A proline in a loop between two strands marks the binding site on the target, a CoxG family protein from Hyphomicrobiales. Lysines and isoleucines flank it, and a loop methionine and a leucine-rich helical surface lie nearby.

Target sequence, possibly one domain of the protein: MELYDEVAINASPKQVYAALNDLDVLKRCIPGCGGLQRLSDTELEAMVVLKIGPIKARFSGIVKLDQSGAPESFSLSGHGNGGMAGHVRGGAQVTLVADGVDRTILRYGARAEVGGKLAQLGNRLVQSTARTLSAKFFETFAVVAGGNAVQAIKR

Starting design, an 87-residue minibinder: SNLSAARSKYAALAAEGEKIAMYFLLSPTKEAFKSSNWKEELEEIQDSLDEENPNGRFFYDVLKKAKNGEISGDEALEILKKRIESQ

Folding the sequences together gives this model.
């Protein structure tokens, strides 16, 4: 499964890149985030509760970061275990393009593969869920990274 | 317009996903009713349901009735199948 999209953010690329690497920002943006801890410069541990229609599944796993393209690009890959629901593996690539002063076009591509019982749900449900979660993430992220007056700091 | 058509497609996809996920739950539910630990297994299925989702709440409540002896396992499965097919 693959998806691609973009979002406009009212912040400079440098500010956007910094926000993408801020764990407090990420915790606020990840739907269902139950925990996010840095294990090293390049690894995070995450625990997330996902809602897939009538199903609620808890996932935990490791995310590896690739910051070698800073500050213009950023990628990640990882895997998660959801017990009865199965497991997921995937990655994302983010590119930041300046759109004037203090404005950025964030372009992202994402891939996911599901296994175990999740694979029985089929590509349509997986793709719909991934698209919904990505949209929620970046909608919140655009407000937090760009909407300075909207209380990104009151957390 | 393209925007209205896109919204209609997303709504249809979401509805199909609800139905697929409900069918996904039937198999483990049927197997749970065959188990000597069937109440515990139904509780595990209930723990994976989102009670804030109307179909999740419906599924949860049907399994609760079966655990309480108000309906049989076969009756519960039939009720769940009918709910899914009415979607």
């Amino acid at each position: 499964m693959e998806l691609y999209d973009e979002v406009a953010i009212n912040a400079s690329p440098k500010q956007v890149y910094a926000a993408l690497n801020d764990l407090d920002v990420l915790k606020r943006c990840i739907p269902g985030c139950g925990g996010l801890q840095r294990l090293s410069d390049t690894e995070l541990e995450a625990m997330v509760v996902l809602k897939i229609g009538p199903i609620k599944a808890r996932f935990s796993g490791i995310v590896k970061l690739d910051q070698s393209g800073a500050p213009e690009s950023f990628s990640l890959s990882g895997h998660g275990n959801g017990g009865m629901a199965g497991h997921v593996r995937g990655g994302a690539q983010v590119t930041l393009v300046a759109d004037g002063v203090d404005r950025t076009i964030l372009r992202y591509g994402a891939r996911a593969e599901v296994g175990g019982k999740l694979a029985q749900l089929g590509n349509r449900l997986v793709q719909s869920t991934a698209r919904t979660l990505s949209a929620k993430f970046f909608e919140t992220f655009a407000v937090v990274a760009g909407g300075n007056a909207v209380q990104a700091i009151k957390r | 317009s393209n925007l209205s058509a896109a919204r209609s497609k997303y709504a249809a996809l979401a509805a199909e996903g609800e139905k697929i996920a409900m069918y996904f739950l039937l198999s483990p539910t049927k197997e749970a009713f065959k188990s000597s630990n069937w109440k515990e297994e139904l509780e595990e299925i209930q723990d994976s349901l989102d009670e804030e989702n109307p179909n999740g709440r419906f599924f949860y409540d049907v399994l609760k009735k079966a655990k309480n002896g108000e309906i049989s396992g076969d009756e519960a499965l039939e009720i769940l199948k009918k709910r899914i097919e009415s979607q």

All structures and effects on binding described here are computed predictions, not laboratory measurements.

Initially, Ala21, Met22, Phe24 and Leu25 in the binder's first helix cover target Pro54, Ile55 and Leu121. Binder Ser48 and Asp50 form backbone hydrogen bonds with target Lys56 and Pro54, respectively, while binder Asp50 and Glu52 form salt bridges with target Lys51. All mutations are in the binder, and each mutant is built from and compared with the running best.

## Mutant 1: positions 10 and 47

With glutamate in place of both Tyr10 and Asp47, predicted binding is essentially unchanged. Position 10, in helix 1, has no steady contact with either side chain, and both acids at position 47, in helix 2, only graze target Lys56. The starting design remains the running best.

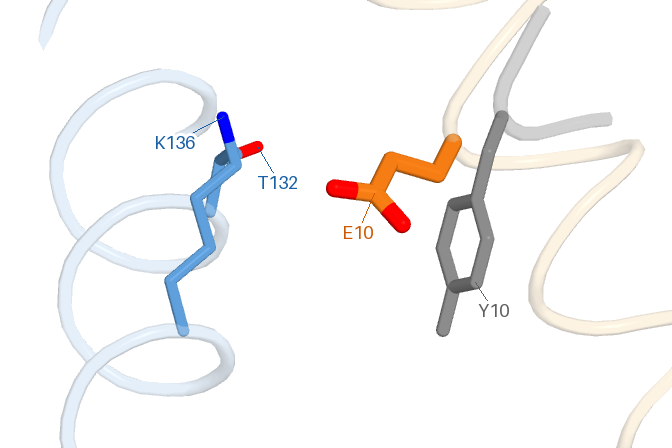
Glutamate (orange) in place of Tyr10 (gray, from the old binder laid onto the new pose), with target Thr132 and Lys136 in blue. Dashes in these pictures mark polar contacts in a single prediction; the text goes by what most predictions agree on, which may be fewer bonds.

## Mutant 2: positions 49 and 53

Isoleucine in place of Leu49 and tyrosine in place of Asn53 are predicted to weaken binding greatly. In the original binder loop, Leu49 brushes target Pro54 and Lys56, while Asn53 hydrogen-bonds to the backbone of target Gly53 and rests against Pro54. The mutant cannot be placed reliably on the target and is dropped. Loss of that hydrogen bond is a possible cause, although neither mutation is tested alone.

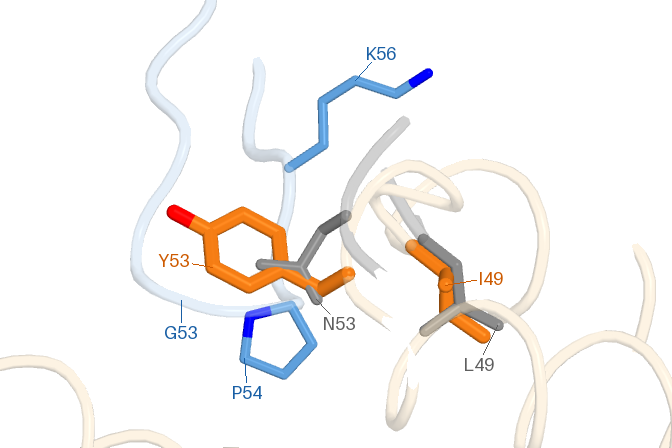
Tyrosine in place of Asn53 and isoleucine in place of Leu49, with target Gly53, Pro54 and Lys56.

## Mutant 3: positions 28 and 48

With valine in place of Pro28 and asparagine in place of Ser48, the modelled interface improves. Val28, in helix 1, meets target Lys117, whereas proline had no steady partner. Asn48, in helix 2, keeps the backbone bond to target Lys56 and adds contact with target Met84. Either addition could account for the gain, as could removing a proline from a helix. This becomes the running best.

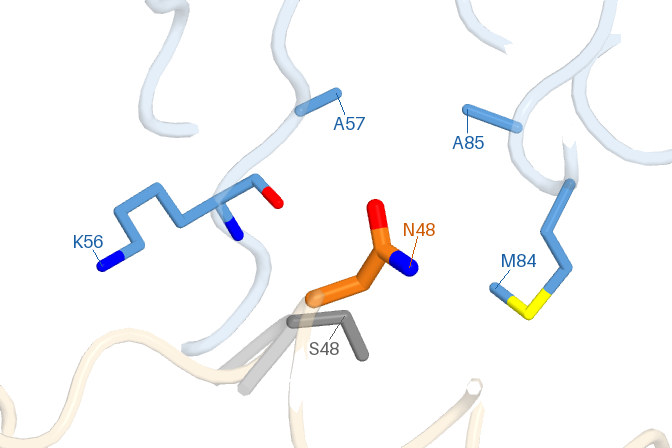
Asparagine in place of Ser48, with target Lys56, Ala57, Met84 and Ala85.

## Mutant 4: positions 10 and 20

Phenylalanine in place of Tyr10, together with arginine in place of Ile20, is computed to be roughly neutral. Position 10 stays out of the interface. Further along helix 1, Arg20 lies against target Leu125, where isoleucine only skimmed Leu121 and Leu125. The closer contact brings no evident benefit, and neither mutation is kept.

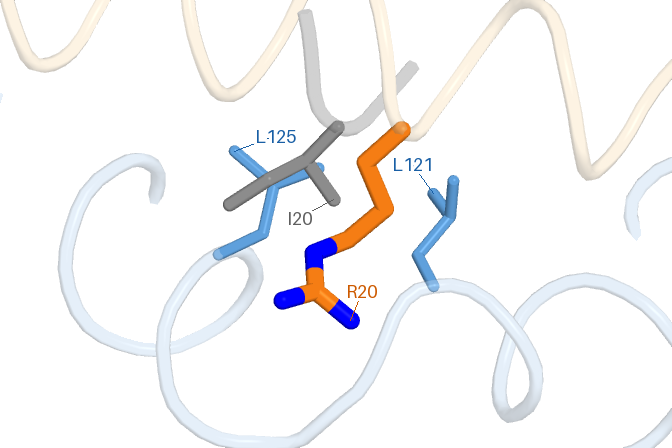
Arginine in place of Ile20, with target Leu121 and Leu125.

## Mutant 5: positions 48 and 53

With phenylalanine in place of both Asn48 and Asn53, predicted binding is reduced. Phe48 retains the backbone bond to target Lys56 but shifts from target Met84 to Ala85. Phe53 lies against target Gly53 and Pro54, yet its ring cannot supply asparagine's hydrogen bond. The new nonpolar contacts may not repay these losses, and the pair is discarded.

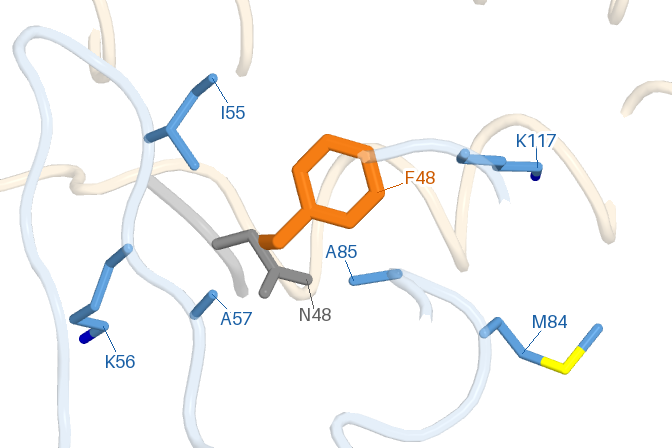
Phenylalanine in place of Asn48, with target residues including Lys56, Met84 and Ala85.

## Mutant 6: positions 13 and 17

Glutamate in place of Leu13 and histidine in place of Gly17 are predicted to strengthen binding. Both sit in helix 1. Position 13 gives up a marginal contact with target Ser128, while His17 settles against target Leu125, which glycine hardly reached. Filling this gap plausibly helps, and replacing a flexible glycine may also steady the helix. Both mutations enter the running best, their separate effects unresolved.

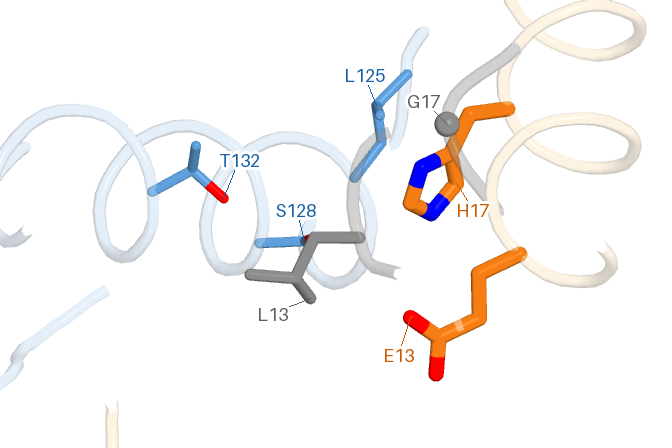
Histidine in place of Gly17 and glutamate in place of Leu13, with target Leu125, Ser128 and Thr132.

## Mutant 7: positions 45 and 49

For valine in place of Ile45 and isoleucine in place of Leu49, the predicted effect is positive. Before and after, position 45 in helix 2 only grazes target Met84, as position 49 does target Pro54 and Lys56. Elsewhere, target Gly53 gains packing from binder Asn53 and loses it from binder Glu18. These small shifts do not clearly explain the gain. Both mutations are carried forward, and the tolerance of Ile49 here points to Tyr53 as the likelier liability in mutant 2.

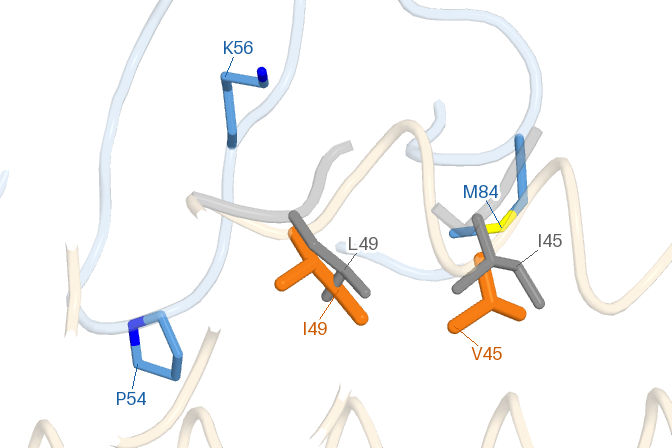
Isoleucine in place of Leu49 and valine in place of Ile45, with target Pro54, Lys56 and Met84.

## Mutant 8: positions 21 and 44

With aspartate in place of Ala21 and leucine in place of Glu44, the modelled interface deteriorates sharply. Asp21 keeps alanine's contacts with target Pro54 and Ile55 and also reaches target Ile52. However, binder His17 and Ile20 lose target Leu125, and binder Phe24 loses target Leu118. Position 44, in helix 2, remains at the fringe of target Met84. A likely reading is that a larger, charged group fits this nonpolar patch poorly and disturbs helix 1, though Leu44 may contribute. Neither is kept.

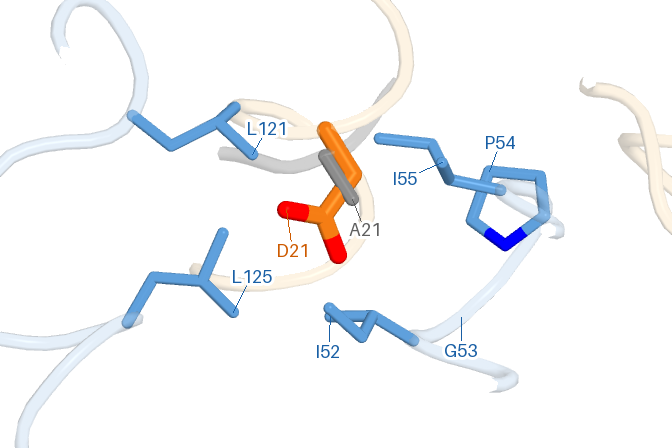
Aspartate in place of Ala21, with target residues including Ile52, Pro54 and Ile55.

## Mutant 9: positions 27 and 28

Asparagine in place of Ser27, combined with leucine in place of Val28, is computed to be favorable. Asn27, in helix 1, preserves serine's hydrogen bond to target Gln120. Leu28 keeps target Lys117 and extends to Met84, so its longer nonpolar side chain may help by bridging the two. Binder Phe24 meanwhile trades target Gln120 for Ala85, and binder Asn48 releases target Met84. The pair joins the running best.

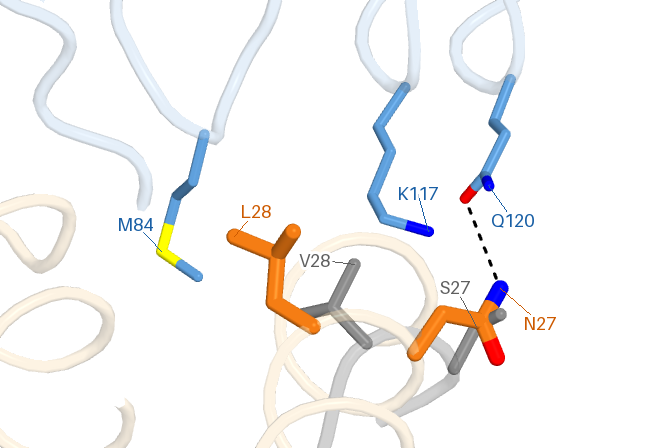
Leucine in place of Val28 and asparagine in place of Ser27, with target Met84, Lys117 and Gln120.

## Mutant 10: positions 43 and 81

Asparagine in place of Glu43 and arginine in place of Lys81 leave predicted binding about the same. These positions, in helices 2 and 4, have no lasting contact with the target before or after. The running best stands.

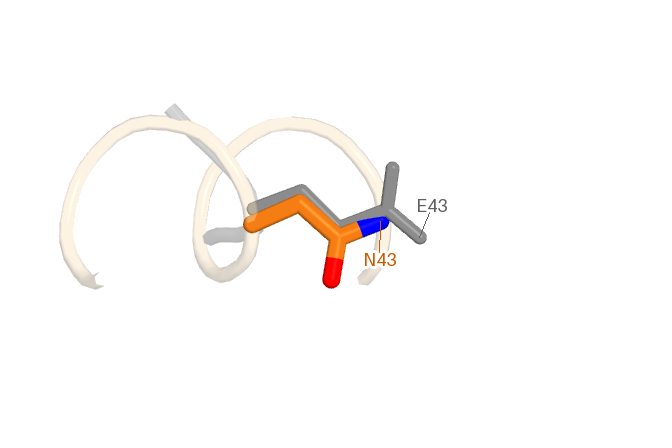
Asparagine in place of Glu43, with no target residue near enough to draw.

## Mutant 11: positions 7 and 53

With alanine in place of Arg7 and lysine in place of Asn53, the predicted effect is about neutral. Position 7, in helix 1, stays out of contact. Lys53 loses the packing against target Gly53 and Pro54 but preserves the hydrogen bond to the Gly53 backbone. Set beside the aromatic replacements, this suggests that the bond matters more than the packing. Neither mutation is adopted.

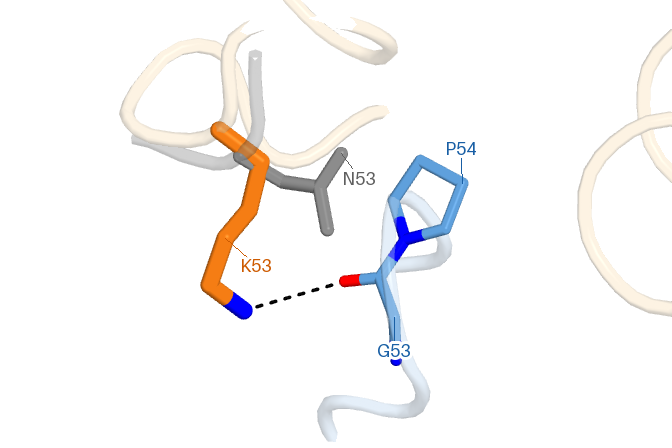
Lysine in place of Asn53, with target Gly53 and Pro54.

## Mutant 12: positions 3 and 19

With proline in place of Leu3 and arginine in place of Lys19, predicted binding is effectively unchanged. Neither helix 1 position engages the target in either form, and proline is probably tolerated because it lies so near the start of the helix. The running best is retained.

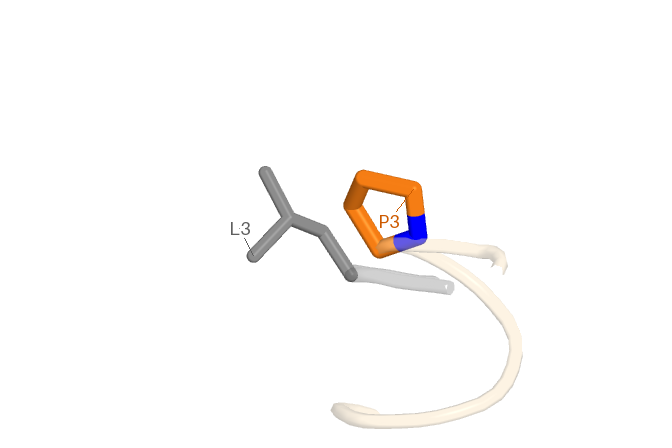
Proline in place of Leu3, with no target residue close enough to show.

## Mutant 13: positions 18 and 44

Tyrosine in place of Glu18 and valine in place of Glu44 are computed to be unfavorable. Tyr18, in helix 1, covers target Gly53 and Pro54, which glutamate only brushed, and binder Met22 gains contact with that proline. Val44 touches target Met84, as Glu44 does in the running best. However, binder Phe24, Asp50 and Asn53 lose packing against target Ala85, Pro54 and Gly53, respectively. The ring may displace its neighbors, or β-branched valine may suit this helical position poorly. Both are dropped.

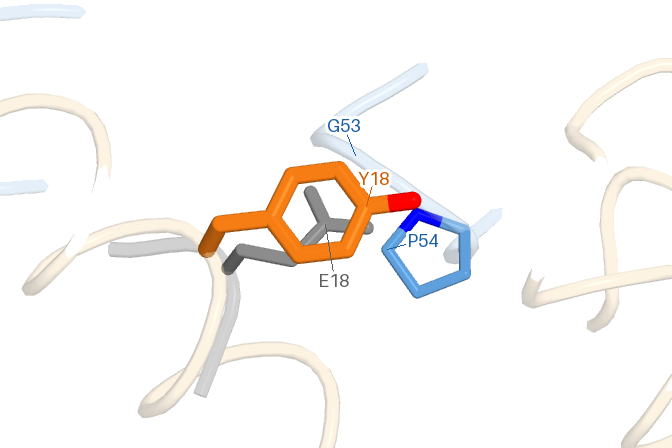
Tyrosine in place of Glu18, with target Gly53 and Pro54.

## Mutant 14: positions 24 and 44

Isoleucine in place of Phe24 and valine in place of Glu44 are predicted to weaken binding. Phe24 spans target Ile55, Ala85, Lys117, Leu118 and Leu121. Isoleucine keeps only Ile55 and Leu121 of these and adds Gln120, suggesting that it is too small to fill the same space. Binder Asp50 also loses packing against target Pro54. Val44 still meets target Met84, but it is shared with mutant 13 and may contribute to both declines. The pair is not kept.

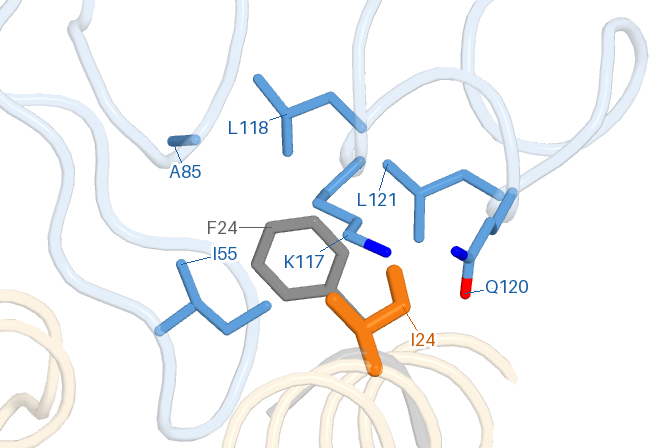
Isoleucine in place of Phe24, with target Ile55, Ala85, Lys117, Leu118, Gln120 and Leu121.

## Mutant 15: positions 31 and 45

For glutamine in place of Glu31 and phenylalanine in place of Val45, the predicted effect is negative. Position 31, in helix 1, still skims target Lys117 and now also Gln120. Val45 rests against target Met84 in the running best, whereas Phe45 finds no steady partner, perhaps because the ring does not fit. Binder Asn27 loses its hydrogen bond to target Gln120, and binder Phe24 shifts from target Ala85 to Gln120. An added bond from binder Asn48 to the target Lys56 backbone apparently does not compensate, and the mutant is set aside.

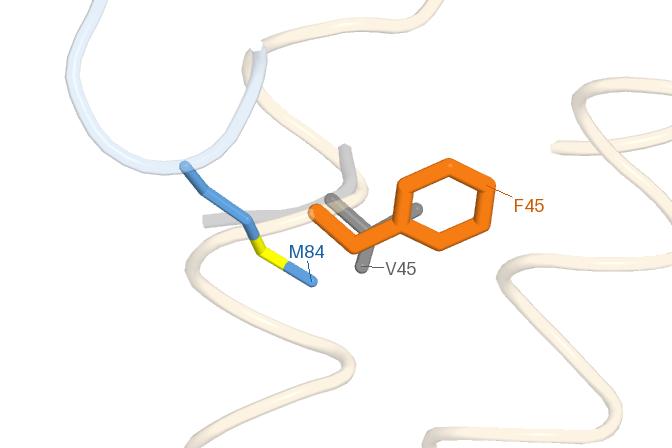
Phenylalanine in place of Val45, with target Met84.

## Mutant 16: positions 18 and 24

With tryptophan in place of Glu18 and tyrosine in place of Phe24, predicted binding is reduced. Trp18 loses even glutamate's light contact with target Gly53 and Pro54. Tyr24 keeps most of phenylalanine's partners but exchanges target Ala85 for Gln120, possibly because its hydroxyl prefers more polar surroundings. The decline comes although binder Met22 gains contact with target Pro54 and binder Glu31 forms a salt bridge with target Lys117. Either mutation could be responsible, and neither is retained.

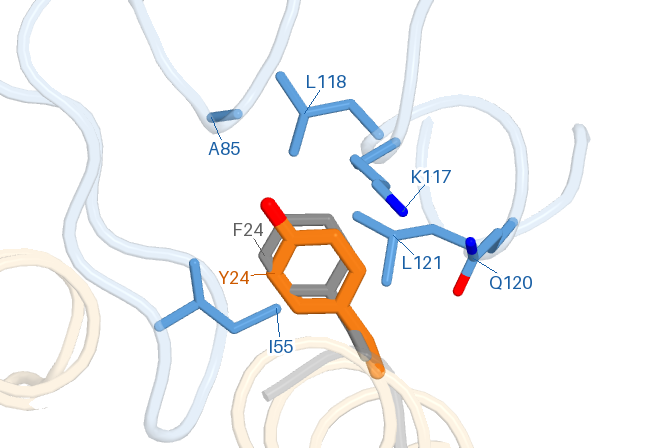
Tyrosine in place of Phe24, with target Ile55, Ala85, Lys117, Leu118, Gln120 and Leu121.

## Mutant 17: positions 31 and 44

Serine in place of Glu31 and arginine in place of Glu44 leave predicted binding essentially unchanged. Ser31 hydrogen-bonds to target Lys117, which glutamate scarcely reached. Arg44 maintains the contact with target Met84 despite the charge reversal, suggesting that it relies on the side chain's methylene groups. The running best stays as it is.

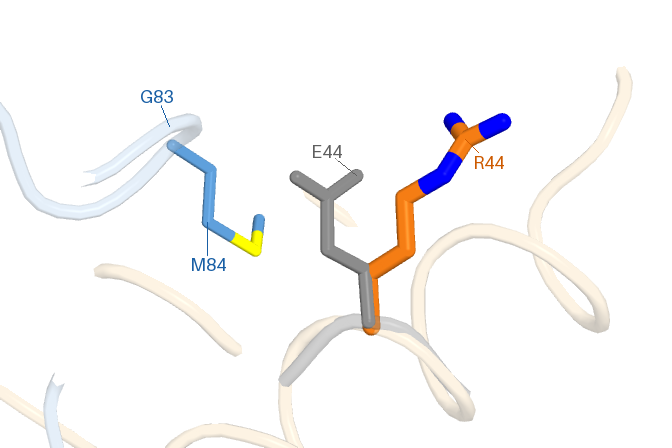
Arginine in place of Glu44, with target Gly83 and Met84.

## Final design

The overall best is mutant 9, whose interface is modelled with confidence and whose predicted binding is greatly improved over the start. It carries Glu13, His17, Asn27, Leu28, Val45, Asn48 and Ile49.

Final sequence: SNLSAARSKYAAEAAEHEKIAMYFLLNLTKEAFKSSNWKEELEEVQDNIDEENPNGRFFYDVLKKAKNGEISGDEALEILKKRIESQ

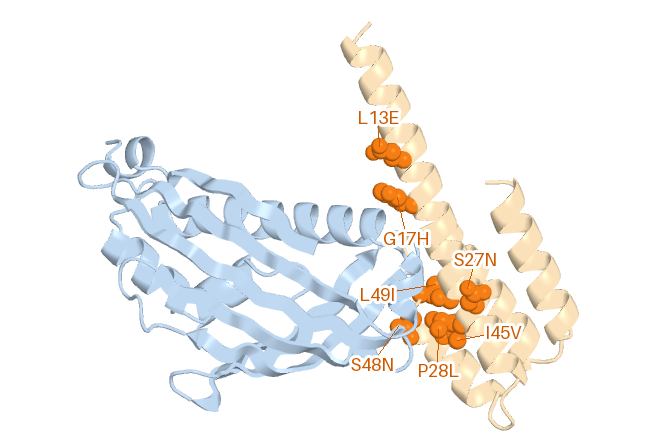
The final complex, with the target in pale blue, the binder in pale orange and side chains that differ from the start as orange spheres.

## What the predictions favor

The predictions favor a largely nonpolar face on binder helix 1, centered on Phe24, which reaches from target Ile55 and Ala85 to Lys117, Leu118 and Leu121. Beside it, a small Ala21 and an aliphatic Leu25 cover target Pro54 and Ile55, while binder His17 and Ile20 cover target Leu125. Position 27 suits a small polar side chain that can hydrogen-bond to target Gln120. Target Met84 is best met by leucine at 28, a compact valine at 45 and a long side chain of either charge at 44.

The rest of the interface is more polar. Binder positions 48 and 50 pair through their backbones with target Lys56 and Pro54, acids at 50 and 52 complement target Lys51, and a hydrogen-bond donor at 53 engages the target Gly53 backbone.

Because the mutations come in pairs, individual liabilities are inferred. The predictions argue most strongly against aspartate at binder position 21 and aromatic rings at 53. They also disfavor bulky rings at 18 or 45, isoleucine or tyrosine at 24, and possibly branched nonpolar residues at 44. The changes tried away from the interface, at positions 3, 7, 10, 19, 43 and 81, offer no predicted gain.